Mutations in a nanobody against a bacterial N-acetyltransferase domain-containing protein

The nanobody covers a surface of its target, a bacterial N-acetyltransferase domain-containing protein, made up of a β-strand, a neighbouring helix and the loop leading into that helix.

Target sequence: MYDGELLNASIENEAGAVVAALNGHTWGGCCEVLNLWVHEDLRGAGVGSALMQAAEQEAVGRGCDQIVLWTHSFQAPKFYEKLGFQRLAPIPEYPIGHESIIYIKHLT

Starting nanobody: QVQLVESGGGLVQAGGSLRLSCAASGFTSSMPYIWWYRQAPGKEREWVAAIDLIEGTIWYADSVKGRFTISRDNAKNTVYLQMNSLKPEDTAVYYCNVLARIRRLRFRLYWGQGTQVTVSA

Here is the predicted structure of the unmutated complex.
Amino acid sequence: MYDGELLNASIENEAGAVVAALNGHTWGGCCEVLNLWVHEDLRGAGVGSALMQAAEQEAVGRGCDQIVLWTHSFQAPKFYEKLGFQRLAPIPEYPIGHESIIYIKHLT
Amino acid sequence: QVQLVESGGGLVQAGGSLRLSCAASGFTSSMPYIWWYRQAPGKEREWVAAIDLIEGTIWYADSVKGRFTISRDNAKNTVYLQMNSLKPEDTAVYYCNVLARIRRLRFRLYWGQGTQVTVSA
Repeated sequence: MYDGELLNASIENEAGAVVAALNGHTWGGCCEVLNLWVHEDLRGAGVGSALMQAAEQEAVGRGCDQIVLWTHSFQAPKFYEKLGFQRLAPIPEYPIGHESIIYIKHLT
Repeated sequence: QVQLVESGGGLVQAGGSLRLSCAASGFTSSMPYIWWYRQAPGKEREWVAAIDLIEGTIWYADSVKGRFTISRDNAKNTVYLQMNSLKPEDTAVYYCNVLARIRRLRFRLYWGQGTQVTVSA
């Protein structure tokens, strides 16, 4: 089985505490974003966009041609669409009454 | 040494205008994002506006859309917040923050000292 390479980005405050983070990995020419977290005090101000742009630049530098992620319909799917991600496929009723959404962004 | 200096606060009557400045110095790397937040006494901090200095994208909170405008001065490392049609509920200490790159995938968020805006009825 091939090993992946971690792709982690973070923002810290002046005291060194992490206040936003992105976690993912690359393998096989693909980047997967597994987690994007932004402290409540920083939401809605473009901090998530900064982390996603850093991840995209890193993935391109690693030779990736795509980024993929999962989110839920009750989360903020419009955020990813504004960043140029395209809705690839839904998983309906996962959870019941909602759907999981796979997003992709092509990097070339 | 990184410094953020807010200025332009003061006392103004409702309906008036103020222009806040956020001047950043001591940065040796790019500053792709600048945010404005405010905090009124006894209330939680509230974001107000943000600008992506690389791509030029601007965001405003719903409470200030149409009244506040972010801009930058090309001659210096300064971002402005033009506040028009001010209301008493805009009274707060206004802070700017800057995201600075430490390493390729690590950033640090800096806060300014704040500038007081007081809007009287």

All structures and changes in binding described here come from computation, not measurement. Residues are numbered sequentially along each chain, without an antibody scheme. Each trial mutates the baseline, the best design so far, and is compared with it.

Trial 1, F107Y, leaves predicted binding about the same. Either aromatic residue at this CDR3 position lies against target Ile11 and Ala54, while its backbone hydrogen-bonds to that of target Ser10 and Glu12. The starting design remains the baseline.

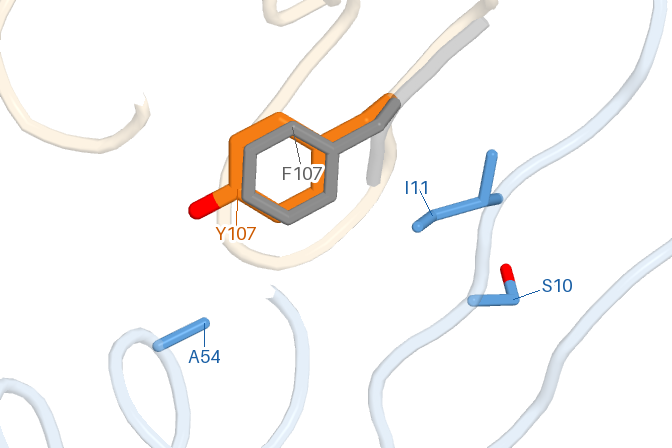
F107Y with target Ser10, Ile11 and Ala54, showing the old side chain in gray, the new in orange and target residues in blue. These views use one predicted model apiece and draw its polar contacts as dashes; the text counts only contacts that most of the models share.

In trial 2, R104T+F107Y also makes little predicted difference. Thr104 in CDR3 gives up the arginine's salt bridge to target Glu58, and binder Arg106 loses its bridge to target Glu12. New hydrogen bonds from binder Ser30 and Asp52 to the target helix may compensate.

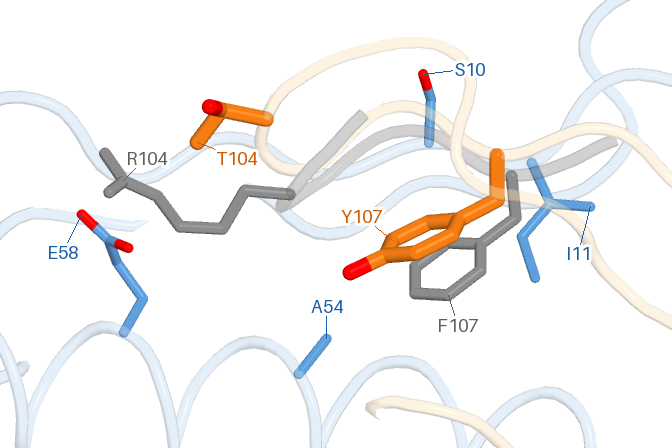
R104T+F107Y with target Ser10, Ile11, Ala54 and Glu58.

Trial 3, F107A+R108E, is predicted to bind far worse, and the variant cannot be placed reliably. Alanine removes the ring that touched target Ile11 and Ala54, while glutamate replaces a salt bridge to target Glu12 with a like charge. Either change could be responsible.

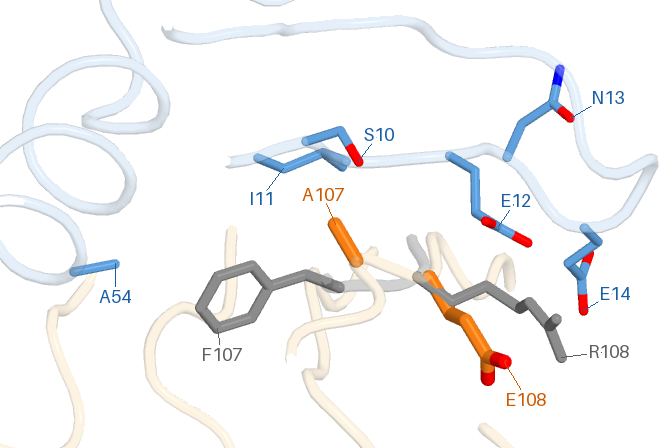
F107A+R108E laid onto the baseline pose, with target Ser10 through Glu14 and Ala54.

With I34N+L109F, trial 4 is predicted to bind better and becomes the baseline. Leu109 in CDR3 touched target Leu42; Phe109 instead meets target Ile11 and Val19, keeping the backbone bond to Glu12. The ring plausibly suits these hydrophobic strand residues. Position 34 in CDR1 makes no lasting contact in either form, but nearby binder Met31 and Tyr33 gain helix contacts, so both mutations may contribute.

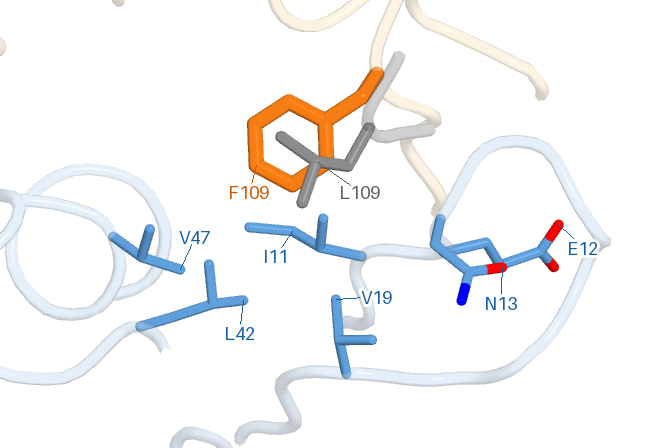
L109F with target residues including Ile11, Glu12, Val19 and Leu42.

Predicted binding is far worse for L105G+F107L in trial 5, which yields no dependable complex. Leu105 in CDR3 had covered target Leu7, Asn8, Ala9 and Glu58. Glycine removes that side chain and loosens the backbone, while Leu107 lacks the aromatic ring, so the pair probably strips away much of the loop's hydrophobic grip.

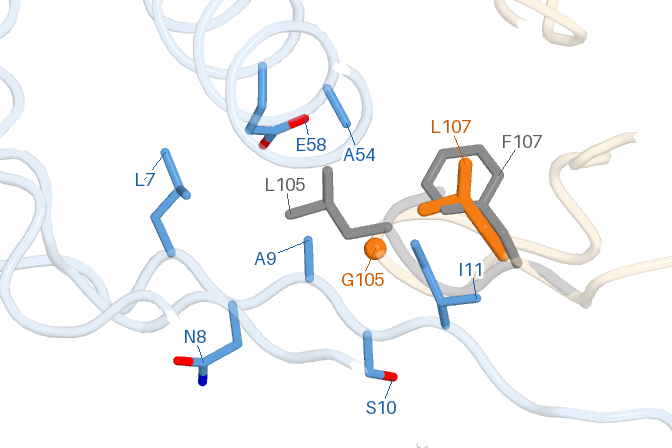
L105G+F107L with target Leu7 through Ile11, Ala54 and Glu58.

Trial 6 combines I102M+L105P and is predicted to bind far worse, again without a reliable placement. Binder Ile102 only grazed target Glu12, whereas Leu105 shared a backbone hydrogen bond with target Ser10. Proline has no amide hydrogen and fits strands poorly, so it may disrupt this pairing, although its effect is not isolated.

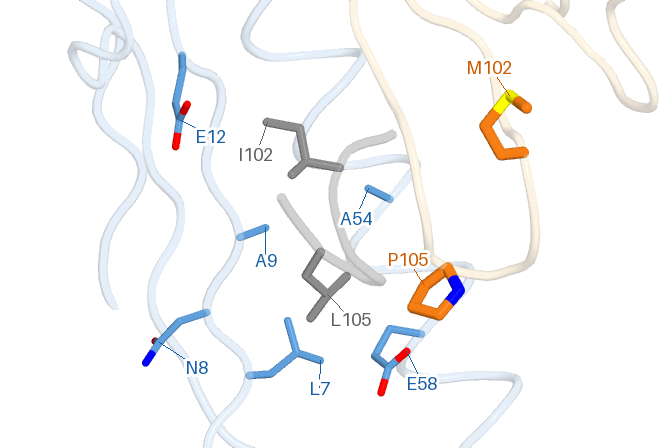
I102M+L105P laid onto the baseline pose, with target Leu7 through Ala9, Glu12, Ala54 and Glu58.

The P32S+L99I variant of trial 7 is predicted to bind worse. Position 99 in CDR3 still touches target Ile11, but Ser32 in CDR1 loses the proline's faint contact with target Gln53. Binder Met31 also leaves target Ala50 and Ala54, which suggests, without proving, that the rigid proline helps position CDR1.

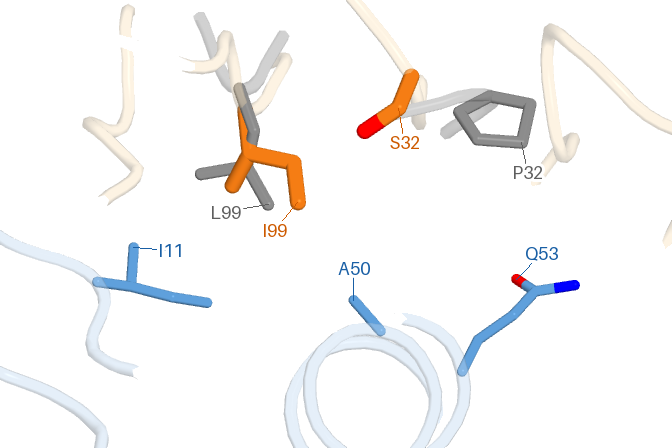
P32S+L99I with target Ile11, Ala50 and Gln53.

Trial 8 introduces R101E, which is predicted to bind better and is carried forward. Neither side chain at this CDR3 position makes a persistent target contact, and binder Met31 loses its contact with target Ala54. The contacts do not explain the gain.

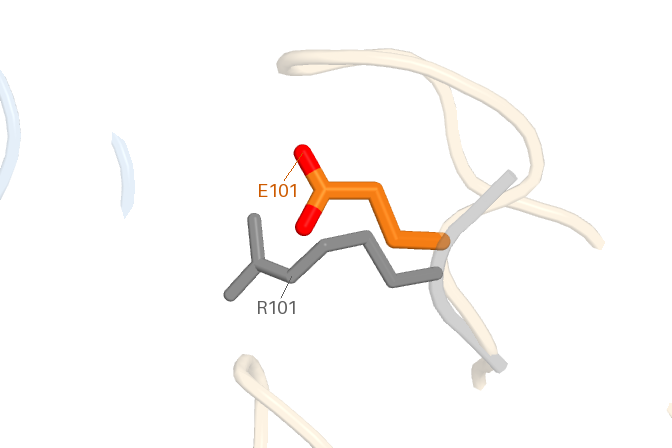
R101E, with no target residue close enough to be drawn.

For T57S+F107Y in trial 9, predicted binding is essentially unchanged, and the baseline stands. Position 57 in CDR2 does not engage the target in either form. Tyr107 reproduces the phenylalanine's contacts, and binder Met31 newly touches target Leu51 without evident benefit.

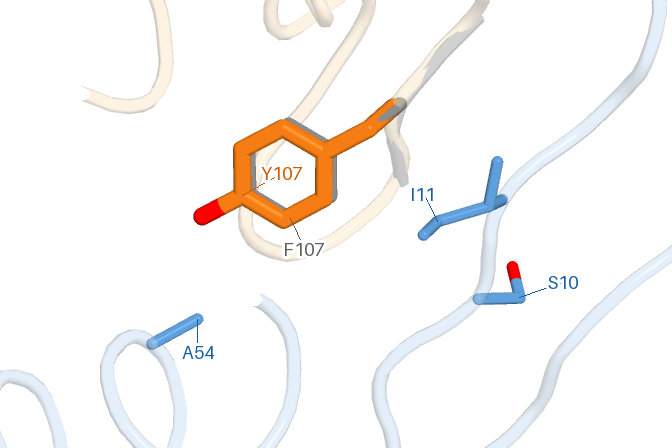
F107Y beside target Ser10, Ile11 and Ala54.

Trial 10, S29E+F107Y, is predicted to bind about as well as the baseline and is not retained. Like the serine before it, Glu29 in CDR1 finds no steady partner on the target, and position 107 keeps its contacts.

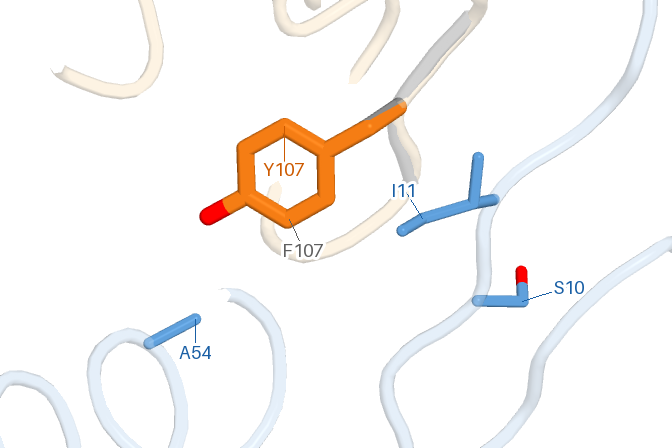
F107Y shown with target Ser10, Ile11 and Ala54.

I102L+F107Y, in trial 11, brings no clear predicted change and is likewise dropped. Leu102 skims target Glu12 just as isoleucine did. Binder Arg106 trades its salt bridge with that glutamate for a hydrogen bond to the backbone of target Asn8.

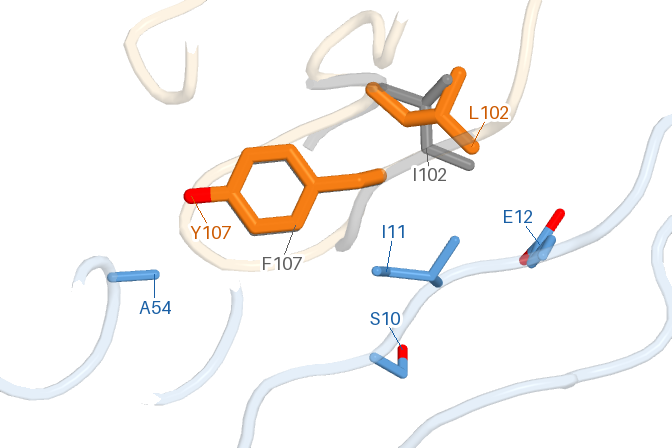
I102L+F107Y with target Ser10, Ile11, Glu12 and Ala54.

Trial 12 pairs M31L+F107Y and is predicted to bind better, so both mutations enter the baseline. Met31 in CDR1 touched only target Ala50, whereas Leu31 reaches Ala50, Gln53 and Ala54, and the backbone of binder Ser30 gains a hydrogen bond to target Gln57. Because F107Y alone was neutral in the starting design, a closer fit of branched leucine against the helix is the likelier cause, though M31L is not tested alone.

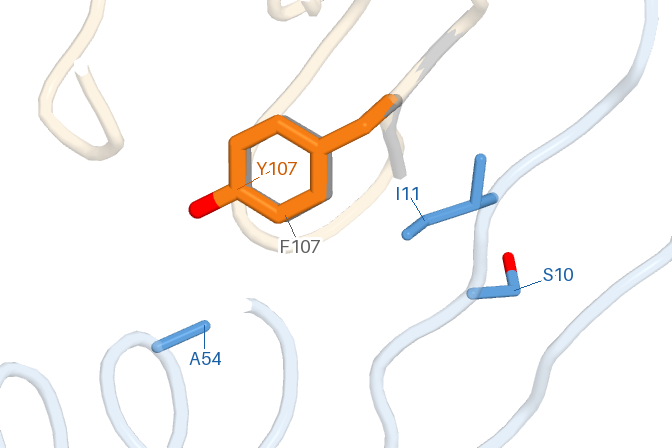
F107Y alongside target Ser10, Ile11 and Ala54.

In trial 13, Y33D+Y107N is predicted to bind far worse. Tyr33 in CDR1 rested on target Ser49 and Ala50, but aspartate only brushes the helix. Asn107 keeps the backbone bonds yet loses target Ile11 and Ala54, and framework Arg45 of the binder loses its salt bridge to target Glu14. Strand pairing appears insufficient when both rings give way to small polar groups.

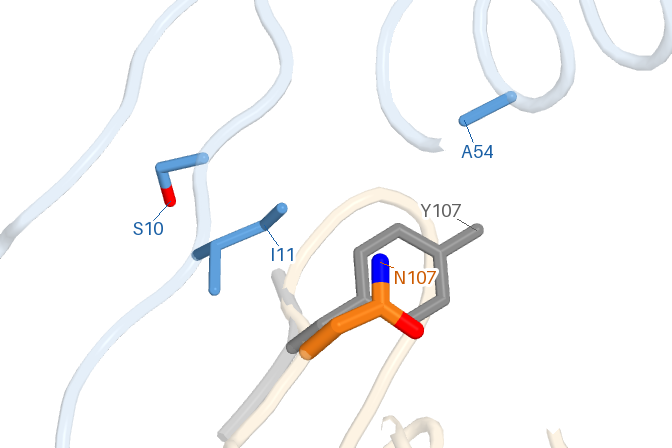
Y107N with target Ser10, Ile11 and Ala54.

Y33R+F109H gives worse predicted binding in trial 14. Arg33 forms hydrogen bonds with target Ser49, Gln53 and the backbone of Gly46, while His109 retains target Ile11 but loses Val19. The salt bridge from binder Arg45 to target Glu14 again disappears. The new polar bonds seemingly fail to offset these losses.

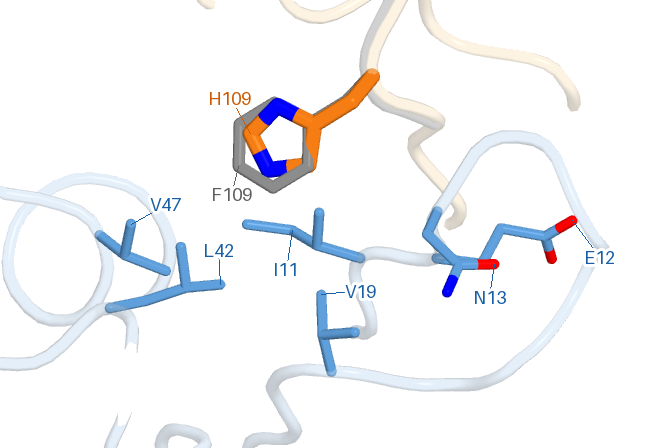
F109H with target residues including Ile11, Glu12 and Val19.

Trial 15, L105Y, is predicted to bind worse. Tyrosine keeps the backbone bond to target Ser10 and adds a hydrogen bond to target Glu58, but loses the leucine's contacts with target Asn8 and Ala54. A compact aliphatic side chain seems to fit between strand and helix better than a long, flat one.

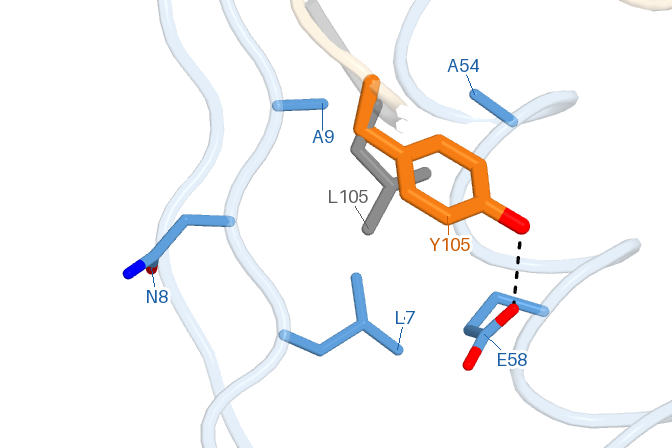
L105Y with target Leu7, Asn8, Ala9, Ala54 and Glu58.

With S30A in trial 16, predicted binding stays about level and the baseline is kept. Ala30 in CDR1 loses the hydrogen bonding to target Gln57, and binder Leu31 slips off target Gln53, so these contacts appear dispensable.

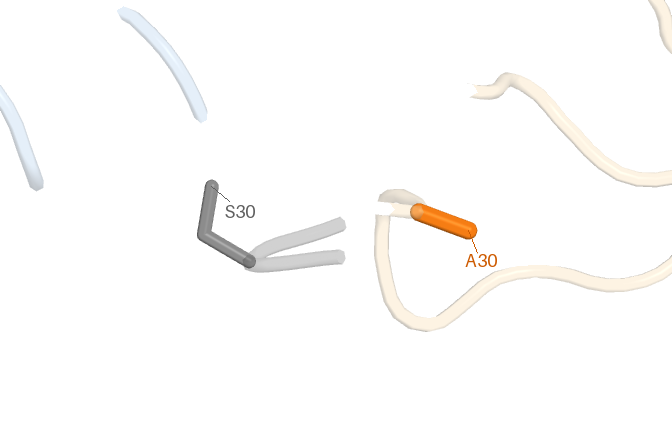
S30A with the old binder laid onto the new pose and no target residue near enough to be drawn.

Trial 17 makes L99F+F109Y, and the variant is predicted to bind far worse. Phe99 still touches target Ile11, but Tyr109 leaves target Ile11 and Val19 for Asn13. Binder Leu31 also loses target Gln53 and Ala54 and now reaches Ile11. Crowding around that isoleucine, or the cost of burying a hydroxyl, could explain the rearrangement.

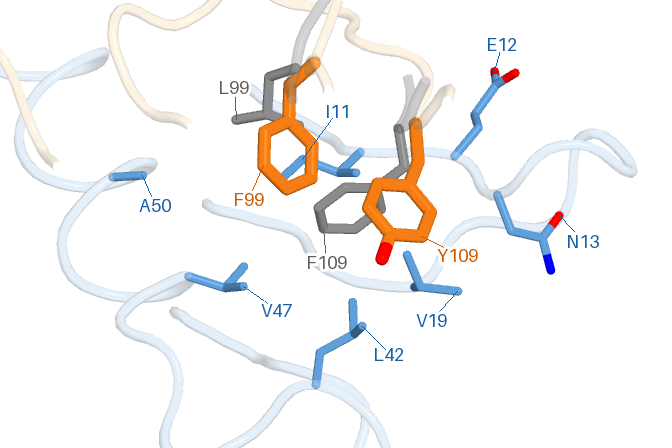
L99F+F109Y with target residues including Ile11, Asn13, Val19 and Ala50.

The best design is that of trial 12. It carries M31L+I34N+R101E+F107Y+L109F and is predicted to bind far better than the starting nanobody.

Final sequence: QVQLVESGGGLVQAGGSLRLSCAASGFTSSLPYNWWYRQAPGKEREWVAAIDLIEGTIWYADSVKGRFTISRDNAKNTVYLQMNSLKPEDTAVYYCNVLAEIRRLRYRFYWGQGTQVTVSA

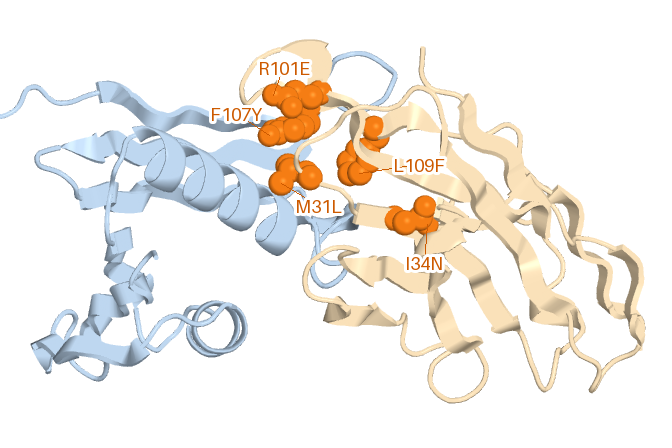
The whole final complex, with the target in pale blue, the binder in pale orange and side chains that differ from the start as orange spheres.

Against this target, the predictions favor a CDR3 whose backbone pairs with target Ser10 and Glu12 and whose hydrophobic side chains cover target Ala9, Ile11, Val19 and Ala54. That means leucine at binder position 105, phenylalanine or tyrosine at 107 and phenylalanine at 109, supported by Leu99. In CDR1 they favor Leu31 and Tyr33 against the helix, with Pro32 between them. Glutamate is preferred to arginine at 101 for reasons the contacts leave open, while the polar contacts of binder Ser30 and Arg104 appear replaceable.

The predictions disfavor tyrosine at 105. On the evidence of paired mutations only, they also disfavor glycine or proline at 105, non-aromatic residues at 107, glutamate at 108, more polar rings at 109, charged residues at 33 and the replacements tried at 32 and 99. Overall, they favor preserving hydrophobic fit over exchanging it for extra side-chain hydrogen bonds.